Engineer: A tyrosine sits on a loop of our target, the probable endolytic peptidoglycan transglycosylase RlpA from Bacteroidota. How does the minibinder meet it?

Target: MKKFLYLFVTIIVFTSCGKYVTKTGKASYYSDNLRGNKTANGERYQPSEYTAAHKKLPFNTTVKVTNLNNNKTVTVRINDRGPYVSGRIIDLSKAAAKELGMLNSGVVNVKIKYKRKNQ

Starting binder: MELSEEEKKKRQKYLKKLHKIIKKEIKEEFKGDPELMKEFDKIFKEAEKKPFNSLDDLNLVIKKLLRPIINQKGYDPKHEKLFDKLEKLLSEQ

Modelled complex:
């Protein structure tokens, strides 16, 4: 009987409620001339890192980005703010944009997925 | 289809007009903070060294303006309404 109670308590402790959010919009990526510029969280932009800008998501949020034109995906970490162009929801590092196959297009339709913190 | 030289000049003139609006909105929002205004003036002066060619150039200006705000005050959502307004300004295509 203690094994069932312990298992039940373990399941409750490990079943934390996280809500996934999916949003669609346009993505762009950083210009090369931004290398080394400070981001909004105090880091420096490195084109080879998998980072992104979002208007509101907490810094260090992990976001899965899907290019809706080719279904490629990349995972990025939020370390900056923006974009501030209507219809754009995320600005990607060059490495992330390359992995999404969007360097030639410049701006693509994306889906972003992330875990919302409880509020 | 490439833009003519006249069309490029018209776009640059329009983007310069948008930049003036951005400056006005930023200065009004932060007029009570001389340290931030000093940092903003440096950002505006640097941006104005070259003509603006796209909305991406103006997006960069807005992103750079956020850095001293966050560095001095931390992230502050009370300015969200201003940045929503600036985002809407950069929607003309």
């Amino acid at each position: 009987m203690k094994k069932f109670l312990y298992l039940f308590v373990t399941i409750i402790v490990f079943t934390s409620c996280g809500k996934y959010v999916t949003k669609t919009g346009k993505a762009s990526y950083y210009s090369d001339n931004l290398r080394g510029n400070k981001t909004a969280n105090g880091e420096r932009y490195q084109p080879s890192e998998y980072t992104a800008a979002h208007k509101k998501l907490p810094f260090n949020t992990t976001v899965k980005v899907t290019n809706l034109n080719n279904n490629k995906t990349v995972t990025v970490r939020i370390n900056d703010r923006g974009p501030y162009v209507s219809g754009r929801i995320i600005d990607l590092s060059k490495a992330a944009a390359k992995e999404l196959g969007m360097l030639n297009s410049g701006v693509v339709n994306v889906k972003i997925k992330y875990k919302r913190k409880n509020q | 289809m490439e833009l003519s030289e006249e069309e490029k000049k018209k776009r640059q003139k329009y983007l310069k007009k948008l930049h003036k609006i951005i400056k006005k909105e930023i200065k009004e929002e932060f007029k009570g903070d001389p340290e931030l205004m000093k940092e903003f003036d440096k950002i505006f002066k640097e941006a104005e060294k070259k003509p603006f060619n796209s909305l991406d150039d103006l997006n960069l200006v807005i992103k750079k303006l956020l850095r001293p705000i966050i560095n001095q005050k931390g992230y502050d959502p009370k300015h969200e309404k201003l940045f929503d307004k600036l985002e809407k300004l950069l929607s003309e295509q």

Analyst: That is target Tyr84, contacted by the binder's third and fourth helices. Nearby, binder Lys63 pairs with target Asp91, and binder Glu87 with target Lys55. All structures and binding effects here are computed estimates, untested by experiment.

Engineer: What does K63V do?

Analyst: Predicted binding is reduced, so the starting design remains the incumbent. Lys63, on helix 3, lies against target Tyr84 and forms that salt bridge to Asp91. Short, neutral valine cannot supply the charge, a likely cost, though the variant has no reliable placement.

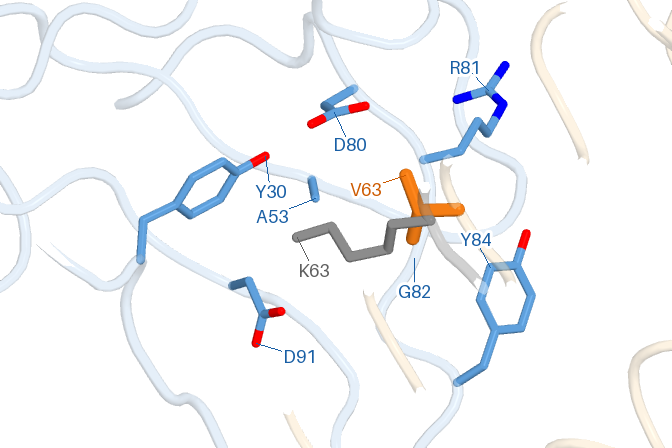
K63V near target Tyr84 and Asp91, with the old side chain gray, the new one orange and target residues blue. Each close-up shows one of several predicted models, with close polar atoms joined by dashes; the text counts only contacts that most of the models share.

Engineer: And L60D, on the same helix?

Analyst: Computed binding goes up, making this the incumbent. Aspartate keeps leucine's contact with target Leu34 and adds a hydrogen bond to target Ser31, which probably explains the gain. Binder Lys63 also reaches target Tyr30.

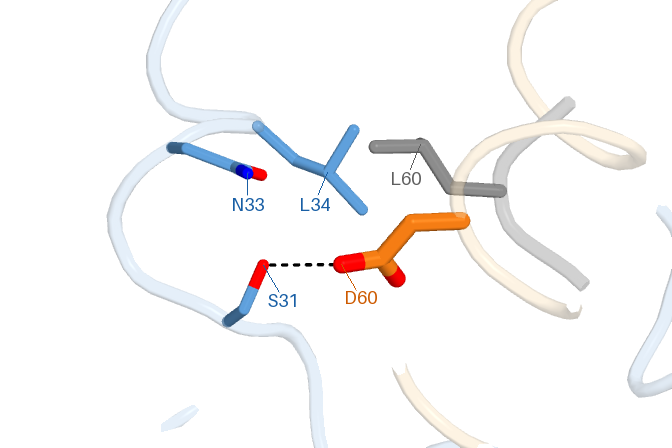
L60D beside target Ser31 and Leu34.

Engineer: How about I70Y+L86F?

Analyst: That design is inferior by the score. On helix 3, Tyr70 keeps isoleucine's contact with target Ala40 and adds Arg81, while binder position 86 only grazes target Tyr84 either way. These contacts don't explain the decline.

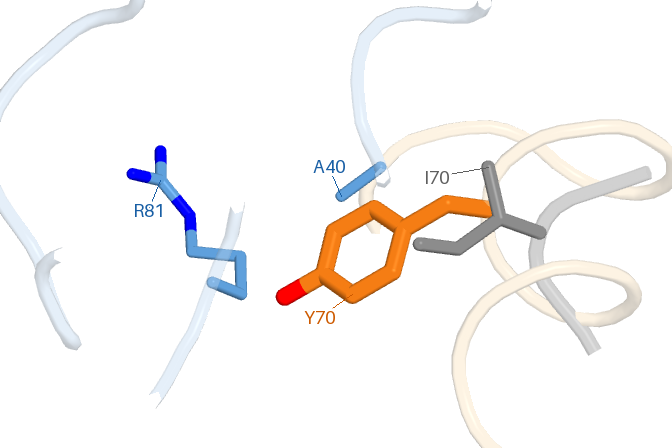
I70Y with target Ala40 and Arg81.

Engineer: What about I70Y+H79F+E87S?

Analyst: Predicted binding is greatly reduced. Tyr70 still meets target Ala40, and binder position 79 stays off the interface. On helix 4, Ser87 keeps target Tyr84 but loses Val85 and the Lys55 salt bridge. I suspect the missing charge, though it isn't isolated.

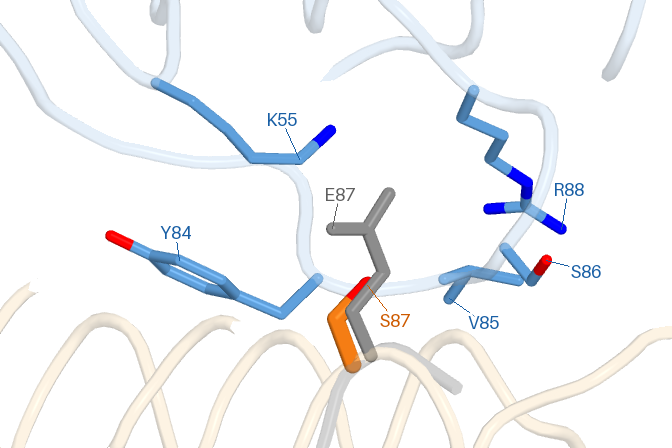
E87S near target Lys55, Tyr84 and Val85.

Engineer: And I62F+R67A+K88E?

Analyst: Computed binding drops steeply, with no dependable model of the complex. In the incumbent, Ile62 touches target Tyr84, Arg67 touches target Lys38, and binder Lys88 has no lasting contact. Phenylalanine might crowd the tyrosine, but the cause is unresolved.

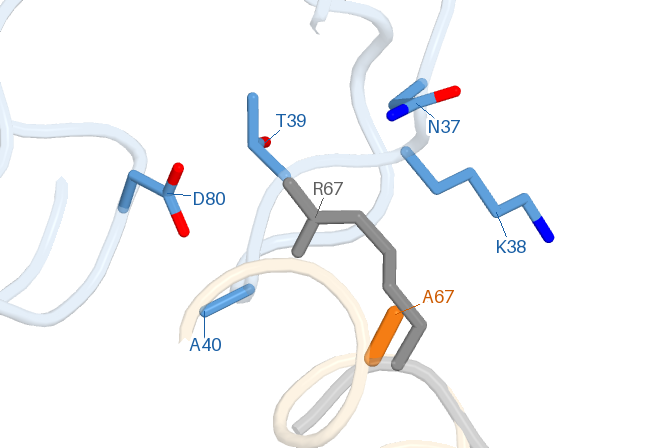
R67A laid onto the earlier design's pose, near target Lys38 and Thr39.

Engineer: What does R67Y do alone?

Analyst: Predicted binding is improved, and this becomes the incumbent. Arginine touches target Lys38; tyrosine also covers Thr39 and Gly42, and binder Asn71 gains a hydrogen bond to the target's Asn41 backbone. Removing a positive charge beside a lysine may help.

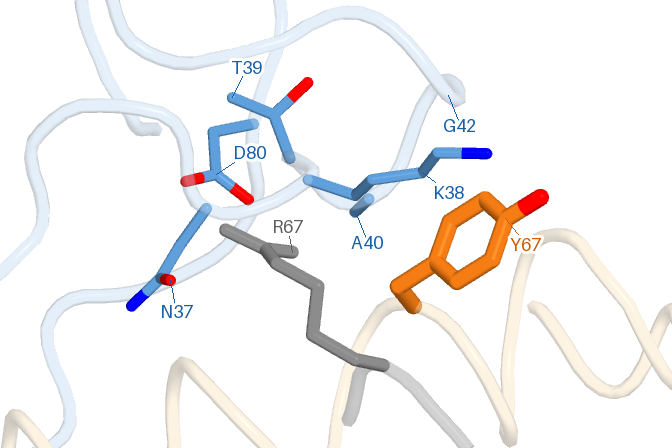
R67Y with target Lys38, Thr39 and Gly42.

Engineer: How does K50R+L66I+Y67A compare?

Analyst: It is superior by the score, so all three carry forward. Loop position 50 stays clear of the target. Ile66 keeps target Tyr84 but releases Arg81, and Ala67 retains only target Thr39. Binder Asn71 now bonds to the target's Ala40 backbone, and Glu87 to target Ser86 through a backbone hydrogen bond. Smaller side chains may let the helices settle better, but no substitution earns individual credit.

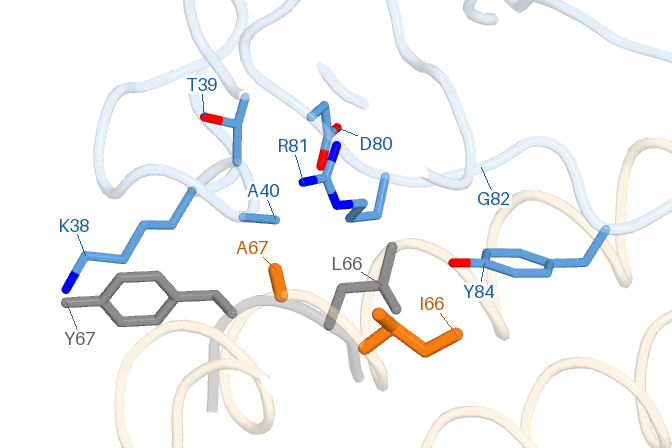
Y67A and L66I near target Thr39, Arg81 and Tyr84.

Engineer: What happens with E80K+L86I+E92Y?

Analyst: Computed binding falls sharply. Binder Glu80 loses its salt bridge to target Lys56, and Glu92, in the terminal loop, loses both Val85 contact and its bridge to target Arg88. Position 86 remains marginal. Removing acids opposite basic residues plausibly hurts, especially when one becomes lysine.

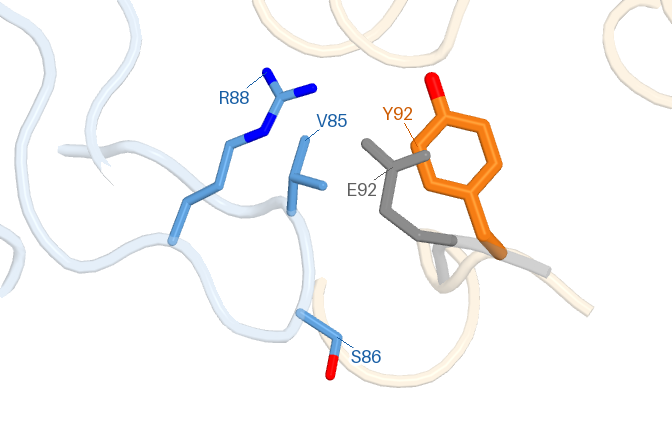
E92Y near target Val85 and Arg88.

Engineer: And I70T+L90Q+E92T?

Analyst: The design is far inferior by the score. Thr70 bonds to the target's Ala40 backbone but loses Phe59. Gln90 bonds to the target's Tyr84 backbone, giving up leucine's nonpolar contacts with Tyr84 and Val85 and its backbone bond to Ser86. Thr92 disengages. The new polar bonds apparently cannot cover the losses.

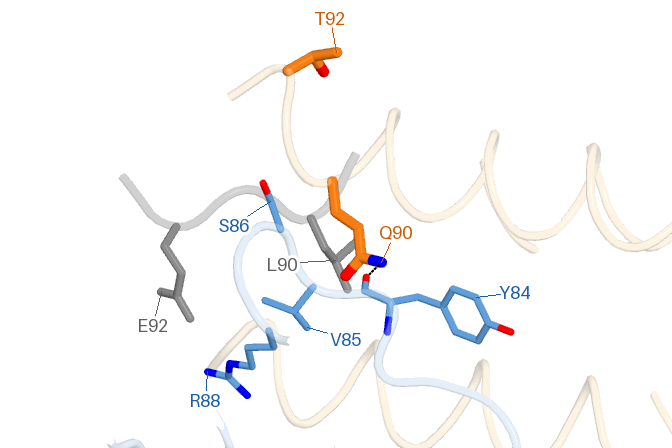
L90Q and E92T near target Tyr84, Val85 and Arg88.

Engineer: What about F83P+E87V?

Analyst: Predicted binding is much reduced, and the binder's placement is uncertain. The substitutions remove a ring that rests against target Tyr84 and the acid paired with target Lys55. Proline could also distort helix 4.

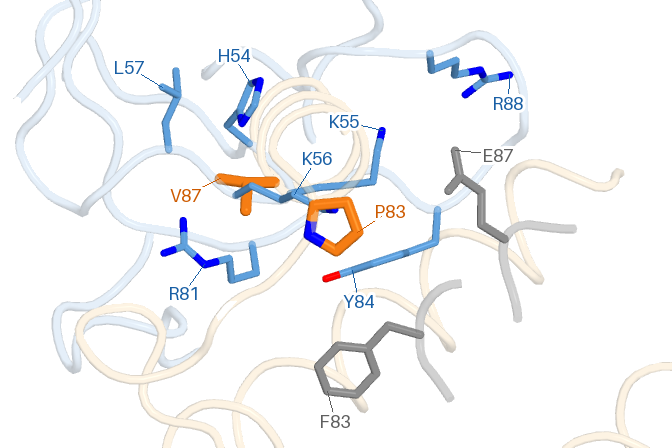
E87V and F83P laid onto the earlier design's pose, near target Lys55 and Tyr84.

Engineer: How does E80S+E87D fare?

Analyst: Computed binding goes down a long way. Ser80 loses target Lys56. Asp87 keeps the bridge to target Lys55 but not the backbone bond to Ser86, and binder Ala67 and Asn71 lose contacts too. Side-chain length may matter alongside charge.

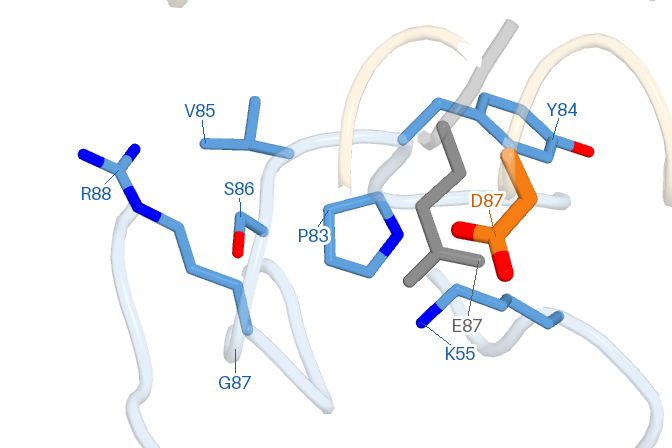
E87D near target Lys55, Tyr84 and Ser86.

Engineer: And E87L?

Analyst: Predicted binding is heavily reduced. Leucine still touches target Lys55 and Tyr84, but the salt bridge and the Ser86 bond vanish, and the binder shifts. This single substitution suggests that glutamate holds the pose in a way nonpolar bulk cannot.

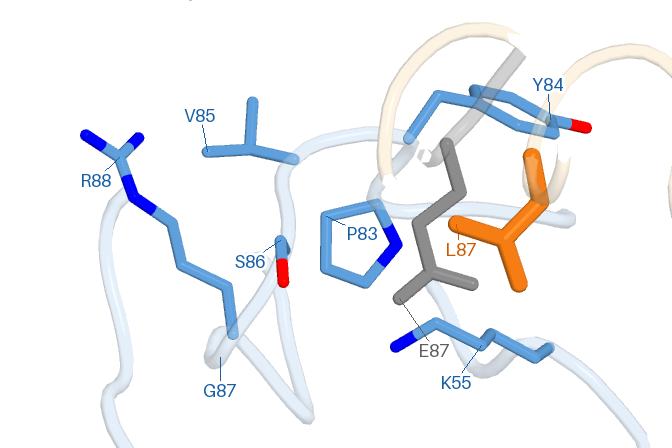
E87L near target Lys55, Tyr84 and Ser86.

Engineer: What about its neighbor, with K88N?

Analyst: Predicted binding is essentially unchanged, so the incumbent stays. Lysine and asparagine both merely brush target Ser86, leaving little to gain or lose.

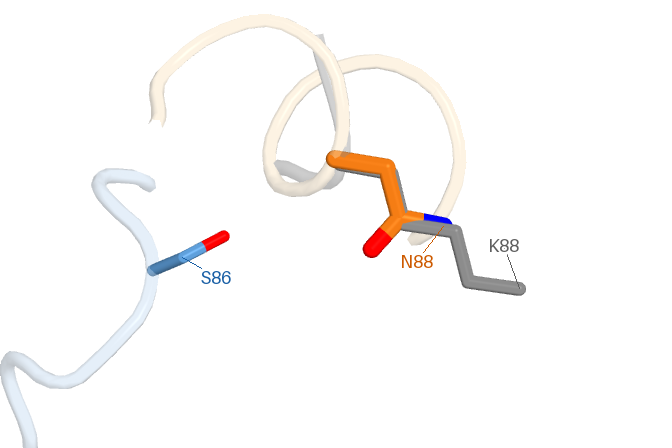
K88N beside target Ser86.

Engineer: What does D60F+L90D give?

Analyst: A large fall in computed binding, without a trustworthy pose. Phenylalanine cannot make aspartate's hydrogen bond to target Ser31, and Asp90 puts a charge where leucine covers target Tyr84 and Val85. Either could be responsible.

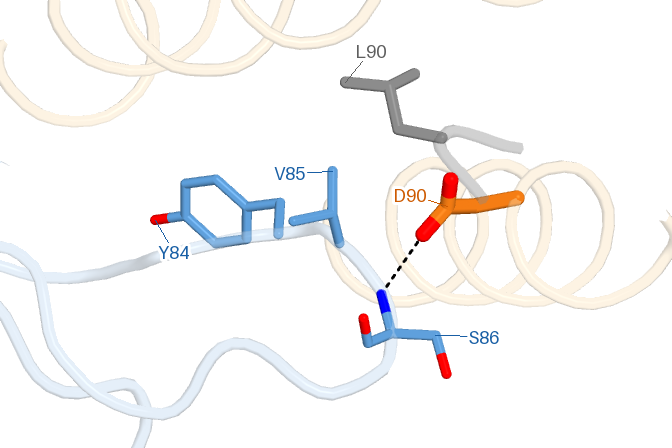
L90D near target Tyr84, Val85 and Ser86.

Engineer: And E80D?

Analyst: Computed binding holds about level, and the incumbent is retained. The shorter acid loses the salt bridge to target Lys56, so that pairing seems dispensable, at least while the negative charge remains.

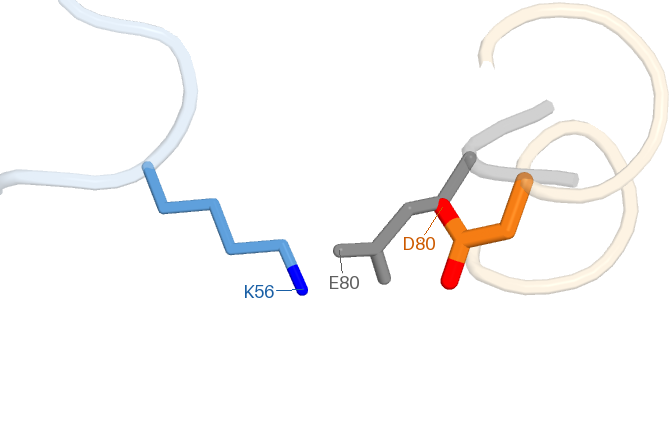
E80D near target Lys56.

Engineer: How about D60Y+I62L+L90A?

Analyst: It is much inferior by the score, and no convincing complex emerges. The design removes the acid facing target Ser31, reshapes a contact with target Tyr84 and shortens the leucine over target Val85. Their effects cannot be separated.

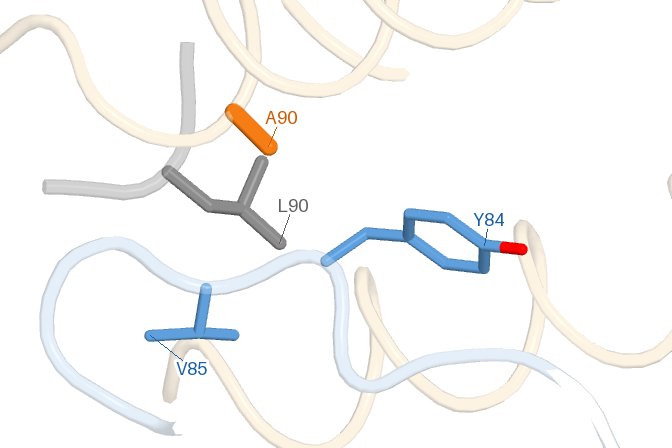
L90A near target Tyr84 and Val85.

Engineer: What does D60I do?

Analyst: Predicted binding is sharply reduced. Isoleucine keeps target Leu34 but cannot hydrogen-bond to Ser31, and binder Ala67 leaves target Thr39. Nonpolar contact alone appears insufficient here.

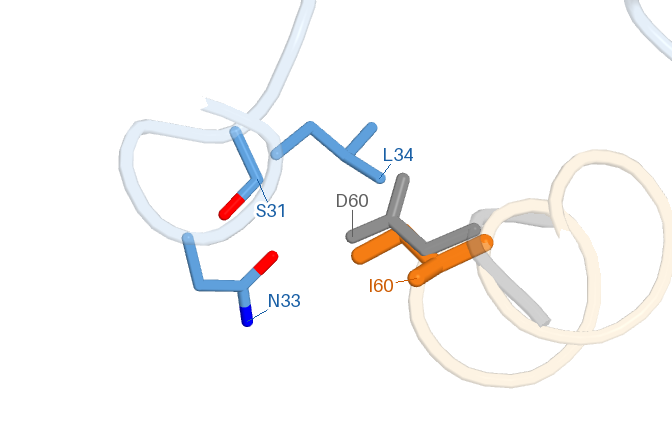
D60I beside target Ser31 and Leu34.

Engineer: And K64L+I70Y?

Analyst: Computed binding goes up, and this pair enters the incumbent. On helix 3, Leu64 keeps lysine's contact with target Leu34 and adds Asn37. Tyr70 retains target Ala40 and Phe59 while gaining contact and a hydrogen bond with Arg81. Both look useful, but the earlier designs with Tyr70 lose, so its value may depend on the accompanying residues.

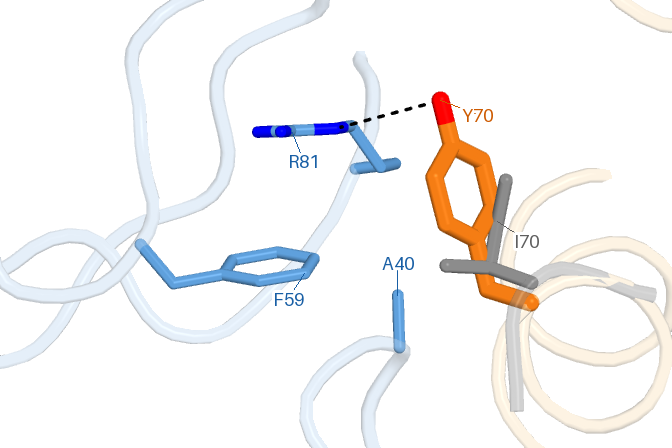
I70Y with target Ala40, Phe59 and Arg81.

Engineer: What about D60M?

Analyst: Predicted binding is reduced. Methionine touches target Leu34 but loses the Ser31 bond, and binder Phe83 leaves target Tyr84. Like leucine and isoleucine, it trails aspartate, consistent with that hydrogen bond mattering.

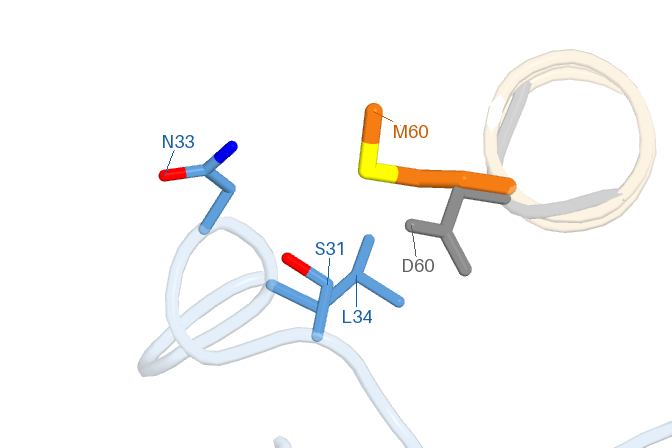
D60M beside target Ser31 and Leu34.

Engineer: Which design comes out best?

Analyst: The one completed by K64L+I70Y, far superior to the start by the score and with a confidently predicted interface. Overall it carries K50R+L60D+K64L+L66I+R67A+I70Y.

Final binder: MELSEEEKKKRQKYLKKLHKIIKKEIKEEFKGDPELMKEFDKIFKEAEKRPFNSLDDLNDVIKLLIAPIYNQKGYDPKHEKLFDKLEKLLSEQ

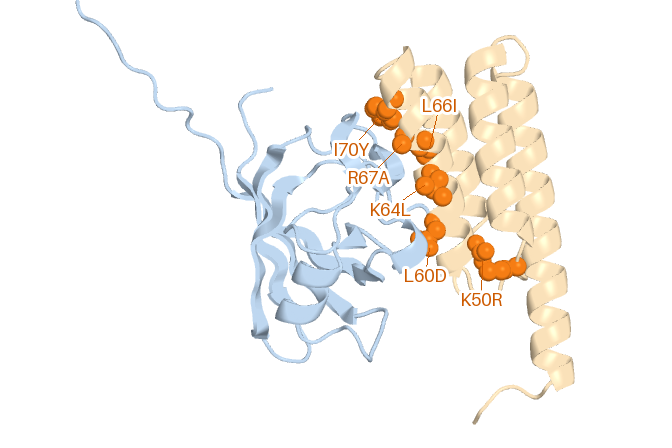
The final complex, with the target pale blue, the binder pale orange and side chains that differ from the start as orange spheres.

Engineer: So what does this target want from a binder?

Analyst: The predictions favor nonpolar cover for target Tyr84 and Val85, supplied by binder Leu55, Ile62, Ile66, Phe83 and Leu90, with well-placed polar partners around it. Single substitutions give the clearest support to binder Asp60 facing target Ser31, Lys63 facing target Asp91, and Glu87 facing target Lys55. Binder Asn59 bonds to the target's Tyr84 backbone and Asp91, while Asp56 and Glu92 pair with target Arg88, though none is varied alone.

Further along helix 3, they favor leucine at 64, alanine at 67 and tyrosine at 70, each adopted in combination. Binder position 88 tolerates asparagine, and 80 accepts either acid. They argue against nonpolar replacements at 60, 63 or 87 and, less certainly, against small or polar residues at 90, proline in helix 4, or stripping away the acids that face the target's basic side chains.